# A nanobody against a Streptomyces DUF5133 domain

The surface covered by this nanobody was a largely helical face of a DUF5133 domain-containing protein from Streptomyces. It combined exposed leucines, valines and aromatic residues with a cluster of arginines and acidic side chains.

Target sequence: MLLPDRHLVADLLSRYRAWERLVLADPLDTTTRSRFEDVAYTLCVLMGQRTAREAIVKAEAYLRRIKPVPIFPEGTERVGPGVGDRP

Starting nanobody: QVQLVESGGGSVQAGGSLRLSCAASGTTFRISLMGWFRQAPGKEREGVAALSTRDGSTYYADSVKGRFTVSLDNAKNTVYLQMNSLKPEDTALYYCAAGLVSPRLVLSPEVYLYWGQGTQVTVSA

A model of the two together, with the target as the first chain:
Amino acid sequence: MLLPDRHLVADLLSRYRAWERLVLADPLDTTTRSRFEDVAYTLCVLMGQRTAREAIVKAEAYLRRIKPVPIFPEGTERVGPGVGDRP
Amino acid sequence: QVQLVESGGGSVQAGGSLRLSCAASGTTFRISLMGWFRQAPGKEREGVAALSTRDGSTYYADSVKGRFTVSLDNAKNTVYLQMNSLKPEDTALYYCAAGLVSPRLVLSPEVYLYWGQGTQVTVSA
């Protein structure tokens, strides 16, 4: 599956924000900064974005989307050339 | 997504050996890093060993170097932790974890996205 789990995205975004605060509280701690940068990079990779700012925007938009609960495997929303919010 | 299932935990006397397995399934082609973590009661979760799936590099906590070996079987999407010369202080719940990137701090849990349920290792004196 190419789309990430919503709980995974929410958890990683929360980690990003927590580590950002830790860096701001102790900007001289290079270990804390390295951990923050690793988390930011992971968020970029998860969301397919080149910058943390873009990754955050995409993560927030992703978490706001309403995903229908499938009763039937596919649906009436499937039209040939990709219409709607699928893919 | 990625699902990780650990096995191989158990009880052993000090000086003994155990081999833990972590079978990965799902979209495993995205995994760049596999790690083993452990958590003893009242302690923080700590990194034990990790392996890059991209170039095969291995990393170990100082407390386990020379005793533990991490390895990967690509055909089975399974990572192993061979634990030799076990000590009572190795007693912990052991977790397998997977990440999408090769971070600077390989044994830090913050970048690992997928986690197994854990398997208990108990080493008696």
């Amino acid at each position: 599956m190419l789309l990430p789990d919503r709980h995974l995205v929410a958890d990683l975004l929360s980690r990003y924000r927590a580590w950002e605060r830790l860096v701001l509280a102790d900007p001289l701690d290079t270990t804390t900064r390295s951990r923050f940068e690793d988390v930011a990079y992971t968020l970029c990779v998860l969301m397919g974005q080149r910058t943390a700012r873009e990754a955050i925007v995409k993560a927030e938009a992703y978490l706001r989307r309403i995903k229908p609960v499938p009763i039937f495997p596919e649906g009436t929303e499937r039209v040939g050339p990709g219409v709607g919010d699928r893919p | 997504q990625v699902q990780l299932v650990e096995s191989g935990g158990g009880s052993v006397q000090a000086g003994g050996s155990l081999r833990l397995s972590c079978a990965a399934s799902g979209t495993t082609f995205r995994i760049s890093l596999m790690g083993w973590f452990r958590q003893a009661p009242g302690k923080e979760r700590e990194g034990v060993a990790a392996l890059s799936t991209r170039d095969g590099s291995t990393y170990y906590a100082d407390s386990v170097k020379g005793r533990f070996t991490v390895s990967l079987d690509n055909a089975k999407n399974t990572v192993y932790l061979q634990m030799n010369s076990l000590k009572p202080e190795d007693t912990a719940l052991y977790y397998c974890a997977a990440g999408l990137v090769s971070p600077r701090l390989v044994l830090s849990p913050e970048v690992y996205l997928y986690w197994g349920q854990g398997t208990q290792v108990t080493v008696s004196a």

Numbering runs sequentially along each chain, without an antibody scheme. All structures and outcomes here were computed, with each predicted complex judged at its interface, and none was measured.

At the start, the binder's CDR3 made most of the contacts. Its L100, V101, L113 and Y114 covered a mostly nonpolar patch formed by target L8, L12, Y41, T42, V45 and L46. Binder residues 103 to 105 ran along target S34, R35, E37 and D38, while 110 to 112 met R15, W19, R35, D38 and V39. Each round was compared with the reference, the best design up to that point, initially the starting nanobody.

## CDR3 across the helical face

Round 1 combined R104L+Y112R, and computed binding went down sharply. Binder R104 had formed a salt bridge with target E37 and a backbone hydrogen bond to D38, while Y112 had a backbone hydrogen bond to target R15. The variant could not be placed reliably. Leucine removed a charge pairing and the new arginine may have repelled R15, but the two effects could not be separated.

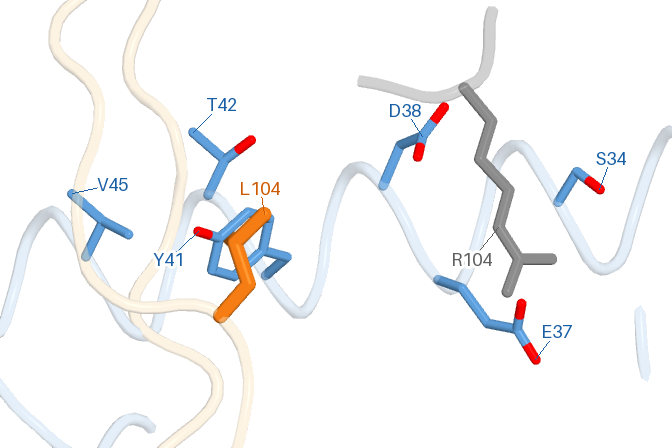
R104L laid onto the earlier pose, with the old side chain gray, the new one orange and target residues, including E37 and D38, blue. The close-ups each come from a single predicted structure, whose polar contacts are dashed; the text goes by what most predictions agree on, which may be fewer bonds.

L113D, in round 2, scored far below the reference. The leucine had rested against target L8, L12 and T42, and with aspartate the prediction gave no dependable pose. Burying a carboxylate among leucines means stripping away its water with little in return, which probably explains the loss.

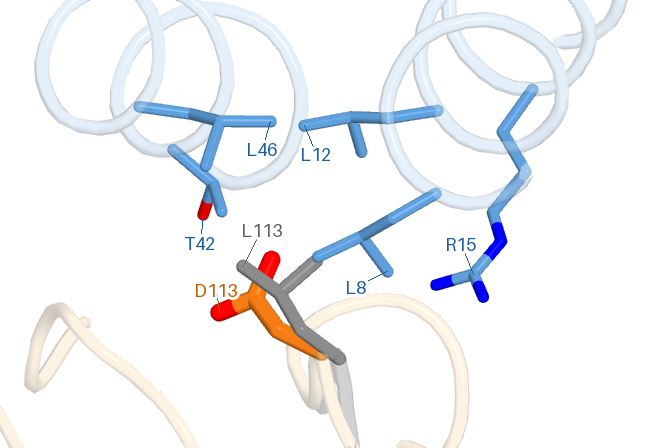
L113D laid onto the earlier pose, with target L8, L12 and T42.

In round 3, R104P was computed to be strongly unfavorable, and the binder's position became uncertain. Proline could not replace the salt bridge to target E37. It also lacks an amide hydrogen and restricts the backbone, so the hydrogen bond to D38 may have suffered too.

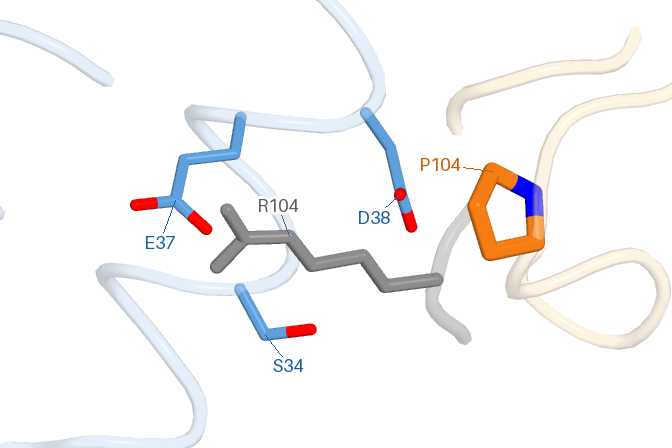
R104P with target S34, E37 and D38.

Round 4 introduced P103E, and computed binding went down. The proline had lain against target D38, whereas the glutamate variant had no well-defined pose. A negative charge beside that aspartate would be expected to repel it, and losing the ring may also have loosened the loop.

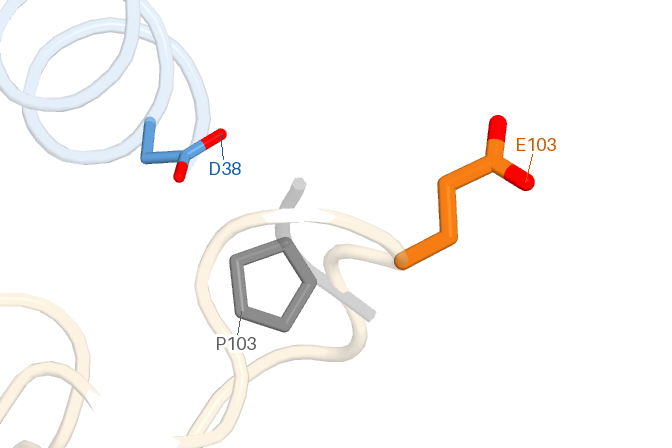
P103E laid onto the earlier pose, beside target D38.

V111N scored below the reference in round 5. Binder V111 had been in contact with target D38 and V39, and no trustworthy placement emerged after the mutation. Asparagine is not much larger than valine, so I would suspect its polarity, an amide being a poor partner for the methyl groups of V39.

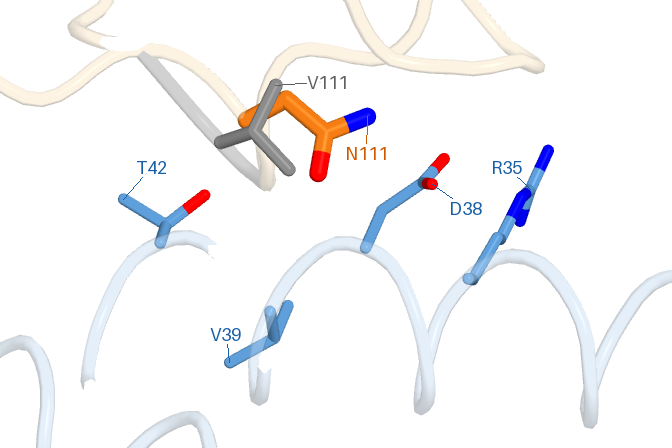
V111N laid onto the earlier pose, with target R35, D38, V39 and T42.

## CDR1 and the target's amino terminus

With T27I in round 6, computed binding stayed about level. The threonine, in CDR1, had no persistent contact with the target. Isoleucine reached target L2, while binder Q1 lost its contact with D5. This exchange at the edge of the interface brought no net benefit, and the mutation was not kept.

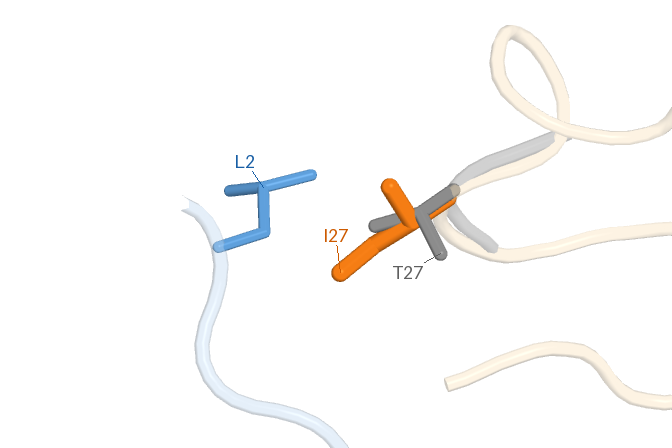
T27I beside target L2, with the old binder laid onto the new pose.

## The stretch facing E37 and Y41

Round 7 tried R104N, which was computed to be unfavorable and left the pose unresolved. Asparagine keeps a normal backbone and can form hydrogen bonds, but it is short and neutral. Together with the proline result, this suggested that the arginine's charge and reach toward target E37 mattered.

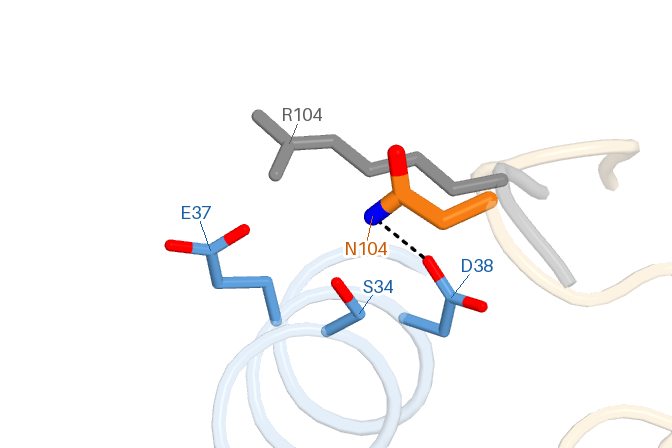
R104N with target S34, E37 and D38.

In round 8, S102V sent computed binding sharply up and became the reference. The serine had made no regular target contact, and the valine only grazed target Y41. Further along the loop, binder E110 gained packing against target R35 and V39. So little direct contact hardly explains so large a gain. One possibility is that the β-branched valine favored a CDR3 shape that seated E110 more closely.

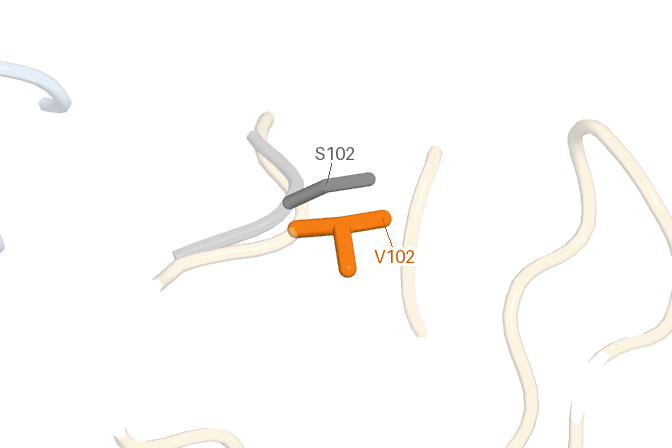
S102V, with the old binder laid onto the new pose and no target residue close enough to be drawn.

## CDR2 and the base of CDR3

S52N, in round 9, scored far below the new reference. This CDR2 serine had no consistent contact with the target, yet the variant lost a reliable pose. The contacts did not explain the result, although a larger side chain might have disturbed the nanobody's own loop packing.

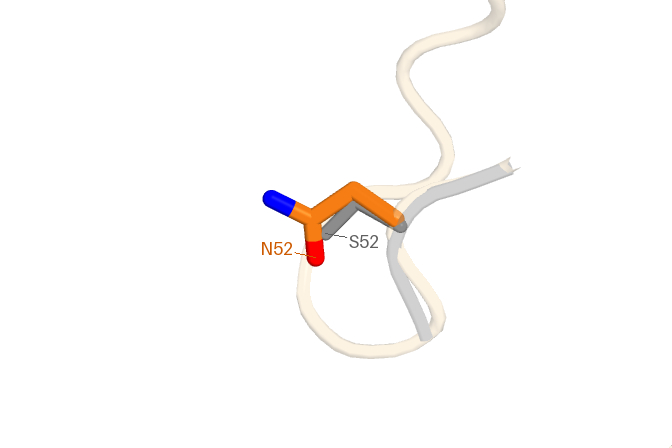
S52N laid onto the earlier pose, with no target residue near enough to appear.

Computed binding went up with G99T in round 10, and the mutation joined S102V in the reference. Glycine had made no lasting target contact. Threonine just brushed target T42, while binder L113 lost its contact with L8. Since these shifts offered no obvious gain, the benefit may have come from restraining a flexible position at the base of CDR3.

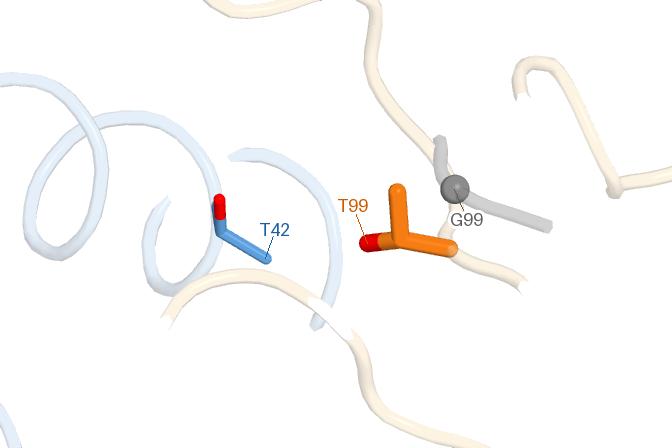
G99T beside target T42.

## Around R35, D38 and V39

Round 11 paired E110F+V111E and was computed to be highly unfavorable. Binder E110 had made a salt bridge with target R35 and a backbone hydrogen bond to R15, and had packed against W19, R35 and V39. Binder V111 had leaned on D38 and V39. The variant had no convincing pose. The pair removed an acid from beside an arginine and put one beside an aspartate, and either change could have been costly.

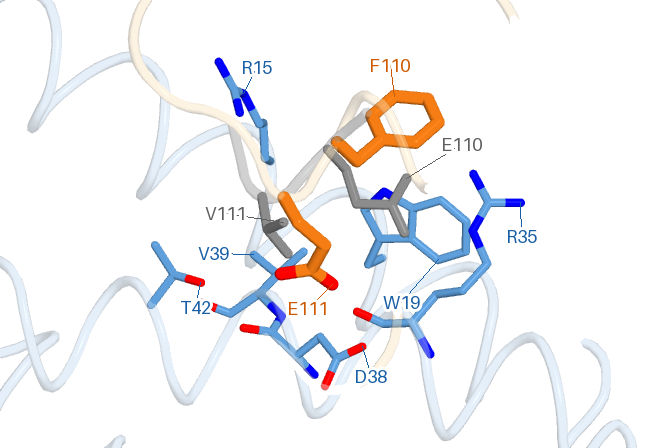
E110F+V111E laid onto the earlier pose, with target R15, W19, R35, D38 and V39.

In round 12, L105T lowered computed binding. Leucine had packed against target S34 and R35 and made a backbone hydrogen bond to D38. Threonine kept that bond and added another to D38, but gave up the packing, and a hydrogen bond between binder Q1 and target D5 also disappeared. In this setting, the added polar contact apparently did not repay the lost packing.

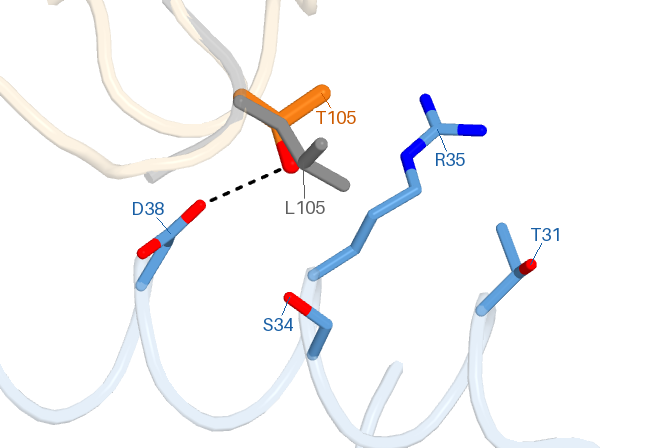
L105T with target T31, S34, R35 and D38.

V101M+V111Q scored far below the reference in round 13. Binder V101 had sat against target Y41, T42 and V45, and V111 against D38 and V39. With both replaced, the binder could not be located with any certainty. Longer, more flexible side chains may have fitted these sites poorly. The glutamine echoed the polar substitution of round 5, but the methionine's share remained unknown.

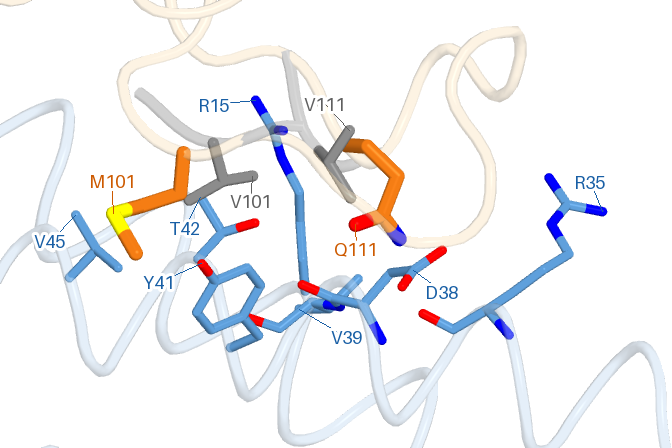
V101M+V111Q laid onto the earlier pose, with target D38, V39, Y41, T42 and V45.

## The edge at L8

Y114V left computed binding essentially unchanged in round 14. The tyrosine had touched target L8, and valine did not maintain that contact. Binder F29 picked up L8 instead, while L113 lost its contact with T42. The interface seemed able to absorb a smaller residue here, but the reference kept its tyrosine.

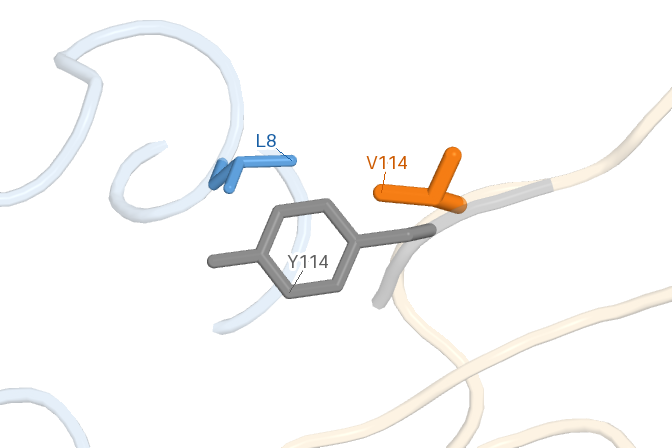
Y114V beside target L8.

## The CDR3 turn over R35

Round 15 tested L105T+S108G, which scored above the reference and replaced it. Threonine kept the backbone hydrogen bond to target D38 and the packing on R35, though not on S34. Position 108 made only glancing contact with R35, as either serine or glycine. The bond from binder Q1 to target D5 was lost here too, so its loss alone was unlikely to explain round 12.

Because L105T alone had been computed to be unfavorable against the same reference, S108G made the difference in this background. Glycine's backbone freedom may have let the threonine settle against R35. S108G was never tested alone, so whether it needed the threonine remained open.

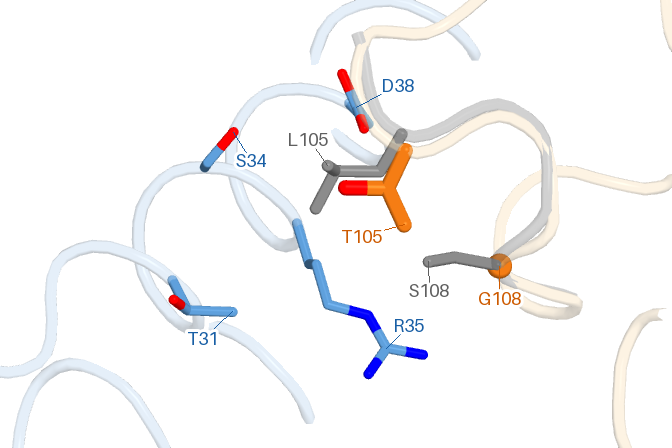
L105T+S108G with target T31, S34, R35 and D38.

## CDR1 and the acidic pair

In round 16, F29S was computed to be roughly neutral and was not retained. Binder F29 had touched target L2 in the starting design, but by this stage it had no stable target contact, and serine made none either. There was apparently little at the interface for the ring's removal to disturb.

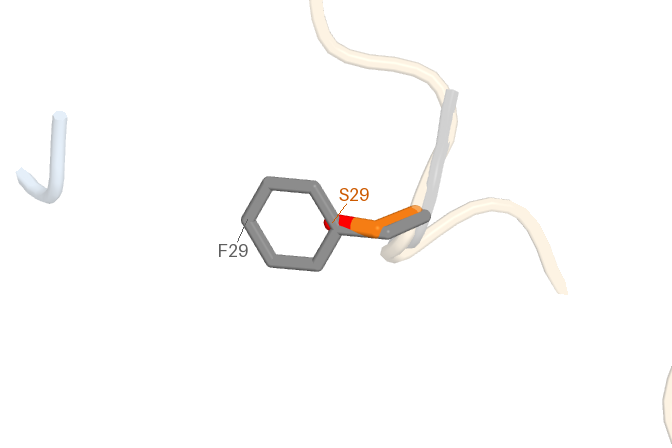
F29S, with the old binder laid onto the new pose and no target residue within drawing range.

R104K, in round 17, scored about level with the reference, which kept its arginine. That arginine now formed salt bridges with both target E37 and D38. Lysine retained the E37 bridge and the backbone hydrogen bond to D38, losing only the D38 bridge. Set against the neutral replacements, this suggested that a long, positive side chain reaching E37 was sufficient.

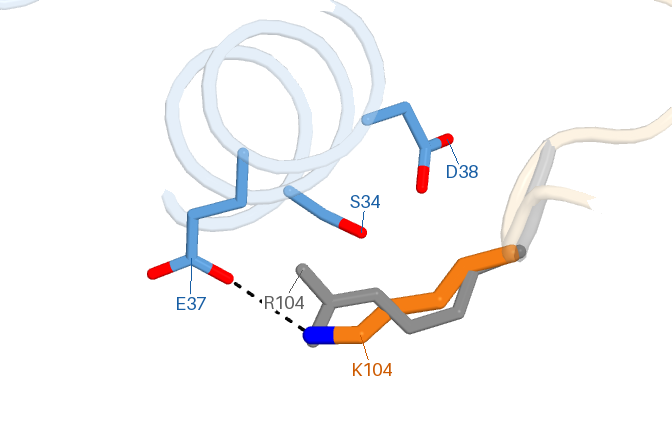
R104K with target S34, E37 and D38.

## What this surface asks of a binder

The best design overall was the one from round 15, carrying G99T+S102V+L105T+S108G. It scored far above the start in computed binding, and its interface was predicted with confidence.

Final nanobody: QVQLVESGGGSVQAGGSLRLSCAASGTTFRISLMGWFRQAPGKEREGVAALSTRDGSTYYADSVKGRFTVSLDNAKNTVYLQMNSLKPEDTALYYCAATLVVPRTVLGPEVYLYWGQGTQVTVSA

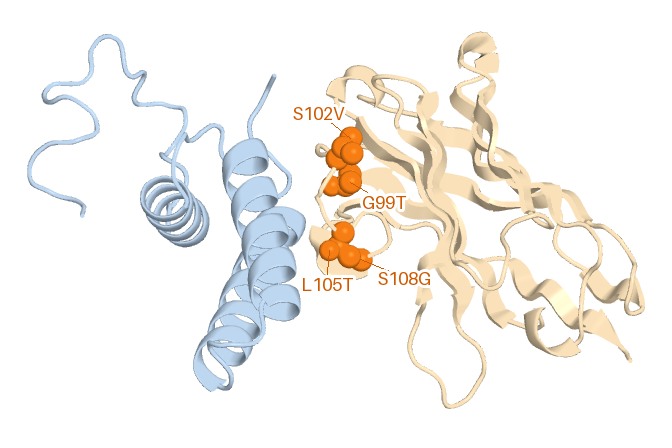
The whole final complex, with the target pale blue, the binder pale orange and the side chains that differ from the start as orange spheres.

The predictions favored an interface carried by CDR3, with charges matched to the target. Binder position 104 called for arginine or lysine facing target E37. Glutamate at 110 paired with R35, although it was never changed alone. Backbone hydrogen bonds linked binder 104 and 105 to target D38, and 110 and 112 to R15.

Around these, the models favored nonpolar side chains: leucine at 113 against target L12 and T42, valine at 111 against V39, and proline at 103 over D38. Binder L100 and V101 covered the patch around target V45, though neither was tested individually. The computed gains involved positions with little direct contact, perhaps through loop shape: valine at 102, threonine at 99, and glycine at 108 alongside threonine at 105. Positions 27, 29 and 114 tolerated the mutations tried.

The predictions argued against acids at 103 or 113, polar residues at 111, neutral residues at 104, threonine at 105 without the accompanying glycine, and asparagine at 52.